# Designing a minibinder against GidA

The target is the tRNA uridine 5-carboxymethylaminomethyl modification enzyme GidA from Alistipes sp., possibly a single domain of it: MQKKSLVESLVAFARDLSVKAAEINDYLKTIGSDPLTQGRKLHDILMRNNTSFETLQEVLPKLKKFIEKNGMNEEVIEEAEIQIKYKGYIEREKFIAEKLHRLENISIPDNFDYFSMNALTIEARQKLDRIRPTTIGQASRIPGVSPADVNVLLVKFGR

The starting binder has 90 residues: ETEHQKIAREARSLAEVLKKRAKRLVKKAGGSSKAVAFERKFVDYLDQVLSQVASLADNDSDESLFVLQVAYRQMLERAEVFDEEVEASQ

Co-folded model of the target and the binder:
Amino acid sequence: MQKKSLVESLVAFARDLSVKAAEINDYLKTIGSDPLTQGRKLHDILMRNNTSFETLQEVLPKLKKFIEKNGMNEEVIEEAEIQIKYKGYIEREKFIAEKLHRLENISIPDNFDYFSMNALTIEARQKLDRIRPTTIGQASRIPGVSPADVNVLLVKFGR
Amino acid sequence: ETEHQKIAREARSLAEVLKKRAKRLVKKAGGSSKAVAFERKFVDYLDQVLSQVASLADNDSDESLFVLQVAYRQMLERAEVFDEEVEASQ
């Protein structure tokens, strides 16, 4: 109850807090991120590289006060960050959906001999042989089929 | 900055958060040799994924963009497995 409620409240706070360019652009410059040209929600800033609640507290007093008032520990903060970054992944997937859709749906022959592909790890060959995914997208969701293995499959089947 | 570079940098940021969180979870679980082994395996997994996609940030192909997205998703999914492993080790 307490941990889950605190995580949800921090995520909601980040969604609702507007951050002005003047408040944060020096921080963004320091971490190599593009400056804001208009206000943004804290949630959107946390999707950026090298940002964290930990470092942002030092430049956003409202955030620092909210965390301190609620006694939020490192576990709560980290879980909230993970949820925000996961939402960023989902939003990016929607944005480039047409590109990903074509690659997700590249077919893999039903009778392909995975053990002939030396570039795949042994674990990947075993799992692909057993499961027999029909598309690259399905293959990419198999535990033990790494990003490097997916790239090998794309080179082979992507034409 | 390209979309490829953004995803690659976000993947590195995610991995750092996940490593820090993993260390805390093992400490909270009492630091048993089994939980420490799960942490080492998980950290090695994250580093391997980042190594596999490191060069893709400089690429401009849809294929490399797809593989970068897969890497990001797989790290999130593997973290859930790690959580279950540590919980079961208690």

The site is mostly helical. Binder helix 1 runs along target I82 and K85, near the acidic E75, E78 and E79. Helix 3 meets target Y89, L100, L103 and S140, and joins helix 2 around target P147. All structures and binding outcomes here are computed, with no measured affinities behind them.

## 1. V70→R

V70→R is predicted to destabilize the complex severely. The helix 3 valine rests against target S140, whereas arginine yields no reliable pose. A long, charged side chain probably fits this spot poorly.

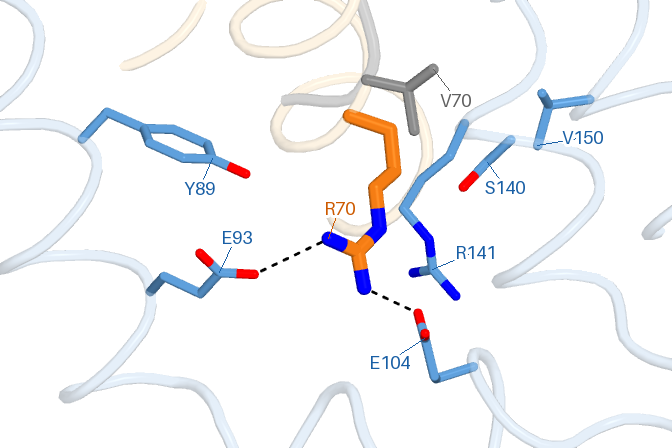
V70→R near target S140, R141 and V150, with the old side chain gray, the new one orange and target residues blue. Throughout, dashed lines are the polar contacts of just the one model drawn; the text follows the consensus of the predictions, so the two can differ.

## 2. V17→D

Given V17→D, the model expects essentially unaltered binding. The helix 1 valine touches target I82 and K85. Aspartate keeps the I82 contact but sits near the like charge of target E81, apparently at little cost. The starting design remains the running best.

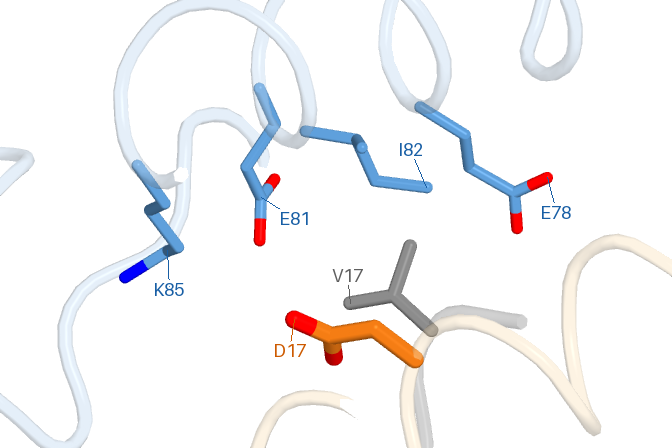
V17→D with target E81, I82 and K85.

## 3. R21→E and Q69→Y

With R21→E and Q69→Y, the predicted verdict is steady, and neither is kept. On helix 1, position 21 loses its salt bridge to target E79 but still touches I82. On helix 3, position 69 trades target Y89, L100 and a hydrogen bond to R92 for E93 and A97. The changes may be individually mild or may cancel.

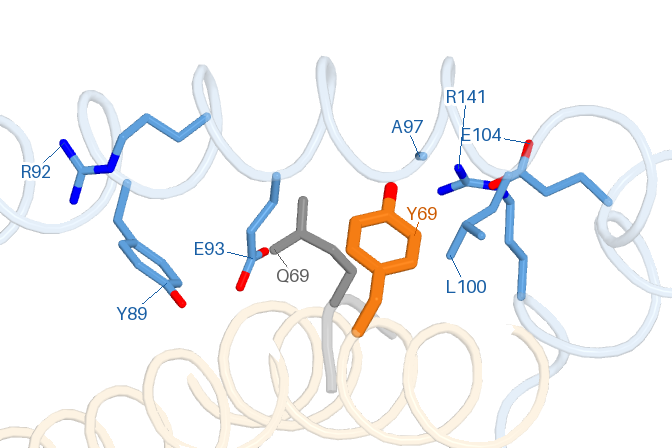
Q69→Y with target Y89, R92, E93 and A97.

## 4. E10→G and E63→L

Together, E10→G and E63→L destabilize the modelled complex. Glycine on helix 1 gives up target M47 and a salt bridge to R92. Leucine on helix 3 retains target L154 but loses L103 and a salt bridge to R102. The lost charge pairs are a plausible cause, though glycine also tends to weaken helices.

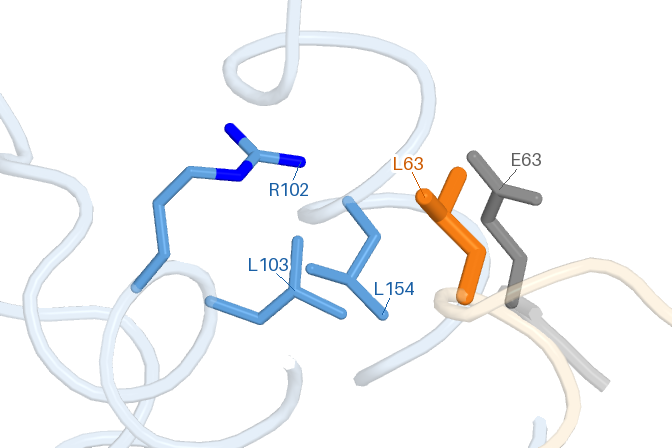
E63→L with target R102, L103 and L154.

## 5. L25→K and Q69→A

Given L25→K and Q69→A, expected binding improves, and this design becomes the running best. Position 25 on helix 1 has no lasting target contact either way. Alanine 69 gives up the hydrogen bond to target R92 and only grazes I96 and L100. The binder repositions, and its E3 pairs with target K99. A smaller residue may permit this seating, but neither change is tested alone.

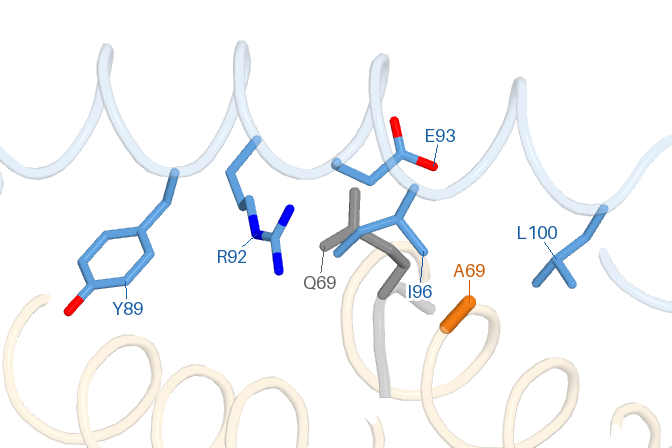
Q69→A with target R92, I96 and L100.

## 6. L14→I and V67→L

For L14→I with V67→L, the predicted verdict is worse. Position 14 on helix 1 moves from target Y89 to I82 and K85. Position 67 on helix 3 leaves target P147 for V150 and L154, keeping N151. Binder S13 and V17 also lose Y89, suggesting that even conservative swaps can disturb the fit.

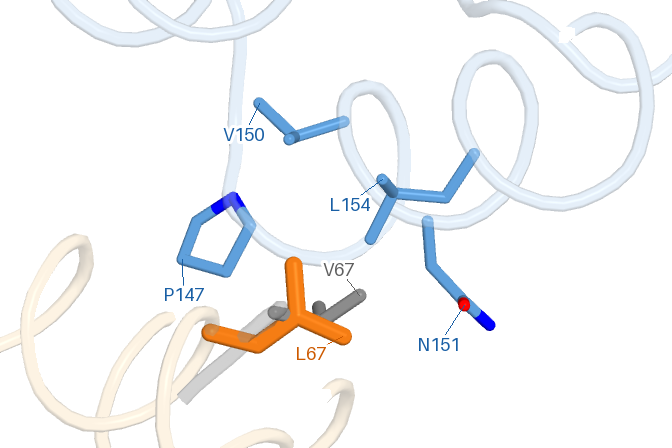
V67→L with target P147, V150, N151 and L154.

## 7. L65→A

L65→A greatly destabilizes the predicted complex. The helix 3 leucine lies against target L100, while alanine scarcely reaches I96 and L100. The pose moves, and binder S13 and L14 lose target Y89. Leucine's nonpolar bulk probably helps hold the binder in register.

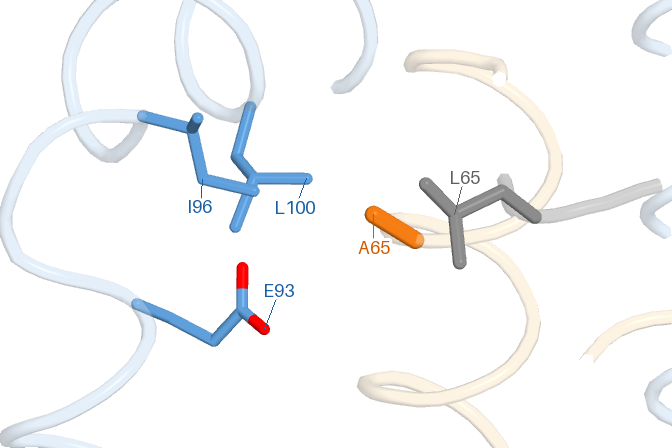
L65→A with target I96 and L100.

## 8. E3→D

Given E3→D, the model expects about the same binding, and the change is not kept. Glutamate, early in helix 1, forms salt bridges with target R92 and K99. The shorter aspartate touches I96 instead. In the shifted pose, binder K6, I7 and E10 meet target Y89, perhaps compensating.

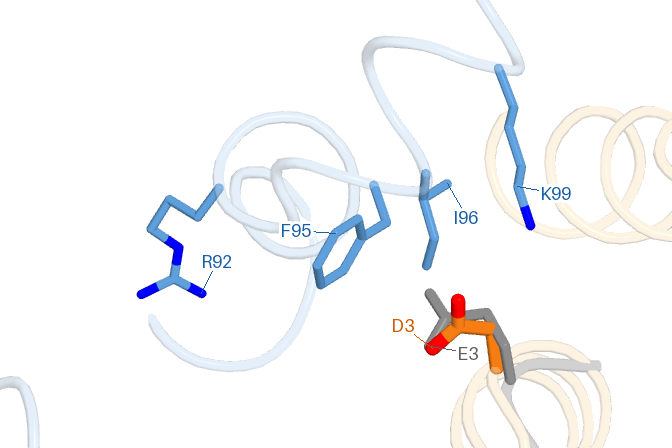
E3→D with target R92, I96 and K99.

## 9. R9→T

The computed verdict on R9→T is steady, so the running best stands. Both side chains merely brush target N49, which suggests that this helix 1 position contributes little.

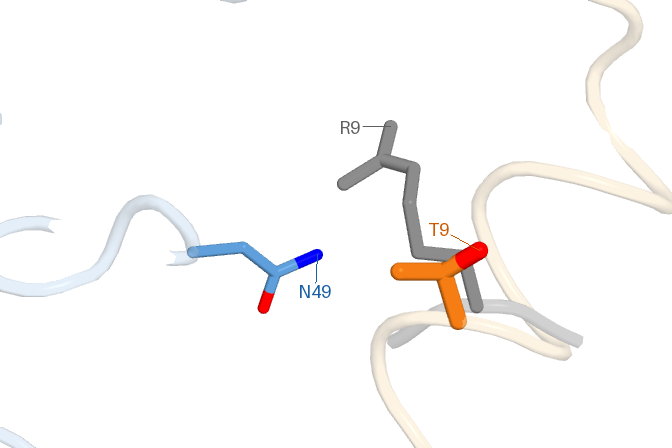
R9→T beside target N49.

## 10. D62→E

D62→E stabilizes the modelled complex and joins the running best. The helix 3 aspartate hardly reaches target R102 and L103. Glutamate forms a salt bridge with R102 and rests on L103, so its extra methylene likely brings the same charge within range.

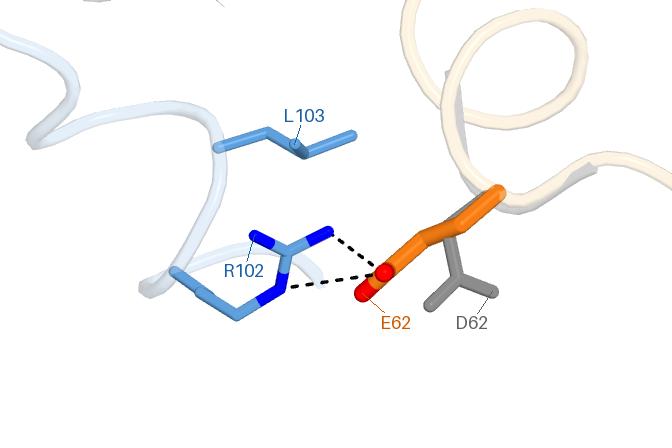
D62→E with target R102 and L103.

## 11. K20→R and Q52→T

Given K20→R and Q52→T, expected binding is much diminished. Position 20 on helix 1 exchanges a faint contact with target I82 for a salt bridge to E81. Threonine 52 on helix 2 touches target P147 and A148 but lacks glutamine's hydrogen bond to the A148 backbone. That loss may matter, although the whole pose also shifts.

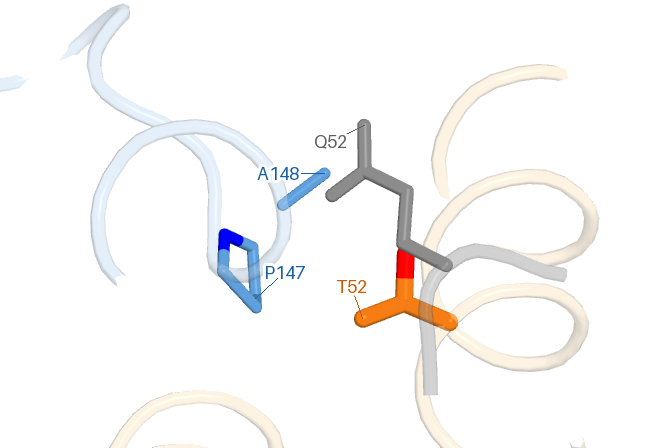
Q52→T with target P147 and A148, the old binder laid onto the new pose.

## 12. F66→E

For F66→E, the predicted verdict is improved, giving a new running best. The helix 3 phenylalanine contacts a largely nonpolar patch, including target L100, L103, I136, V150 and L154. Glutamate keeps only L103 and adds a salt bridge to R102, while binder E10 gains a hydrogen bond to target N49. Charge pairing or an easier fit apparently outweighs the lost aromatic packing.

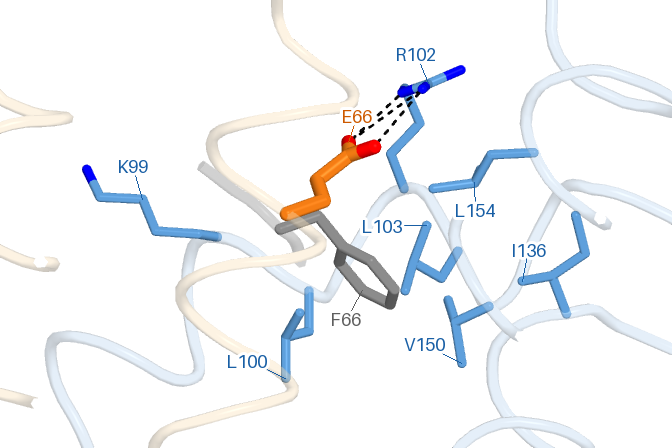
F66→E with target L100, R102, L103 and L154.

## 13. E3→I

E3→I is predicted to destabilize the complex sharply. Isoleucine touches target R92 in place of glutamate's salt bridge to K99, and binder S13 and L14 slide off target Y89. Aspartate was tolerated earlier without that bridge, so acidic or polar character may matter more than the particular pairing.

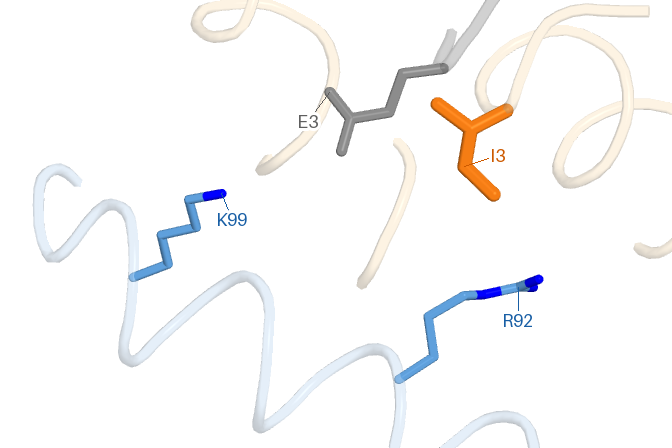
E3→I with target R92 and K99.

## 14. V70→A

Given V70→A, the model expects greatly diminished binding. Valine now nestles among target L100, S140 and V150, and alanine leaves the binder without a dependable pose. Since arginine also fares badly, the site seems to need a nonpolar side chain of about valine's size.

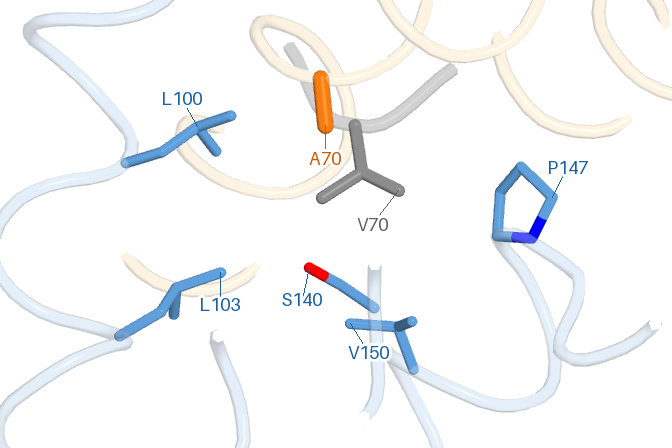
V70→A with target L100, S140 and V150, the variant laid onto the earlier pose.

## 15. L14→V and Q52→F

With L14→V and Q52→F, the computed verdict is far worse. Valine 14 still touches target Y89. Phenylalanine 52 spreads over target P147, A148 and N151 but cannot hydrogen-bond to the A148 backbone. Threonine also loses this bond, making it a likely cause, though neither replacement is tested alone.

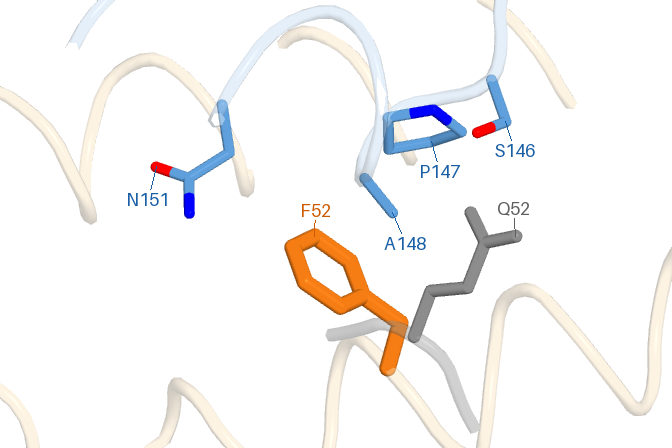
Q52→F with target P147, A148 and N151.

## 16. S13→V and E62→P

S13→V with E62→P strongly destabilizes the predicted complex. Valine on helix 1 keeps target Y89 and adds N49, while binder E10 loses its hydrogen bond to N49. Proline abandons the salt bridge to target R102 and may distort helix 3. The blame cannot be divided between them.

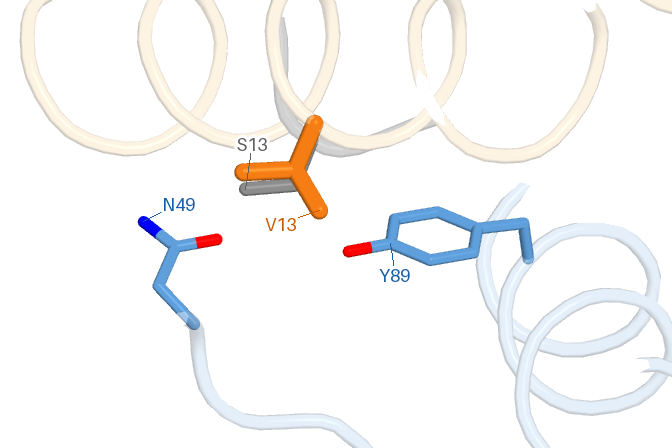
S13→V with target N49 and Y89.

## What this target wants

Design 12 is the overall best, carrying L25→K, D62→E, F66→E and Q69→A. It is predicted to bind far better than the start, with a confidently modelled interface.

Its sequence is: ETEHQKIAREARSLAEVLKKRAKRKVKKAGGSSKAVAFERKFVDYLDQVLSQVASLADNDSEESLEVLAVAYRQMLERAEVFDEEVEASQ

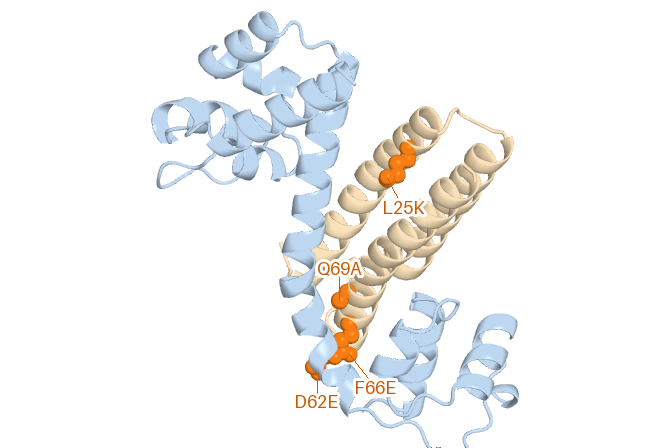
The final complex, with the target pale blue, the binder pale orange and the changed side chains as orange spheres.

On binder helix 3, the predictions favor valine at 70, leucine at 65 and glutamates at 62 and 66, which join E63 around target R102. Alanine suits position 69, at least alongside K25. Binder Q74 hydrogen-bonds to the backbone of target S140 and V145, though it is never varied.

On helix 2, they favor glutamine at 52, reaching the target A148 backbone. On helix 1, they favor an acidic residue at 3 and retaining the contacts of S13 and L14 with target Y89, while position 9 appears tolerant.

The predictions argue against shrinking binder 65 or 70 to alanine, placing arginine at 70, or putting isoleucine at 3. Paired changes also caution against proline at 62 and against removing the acids at 10 and 63 together.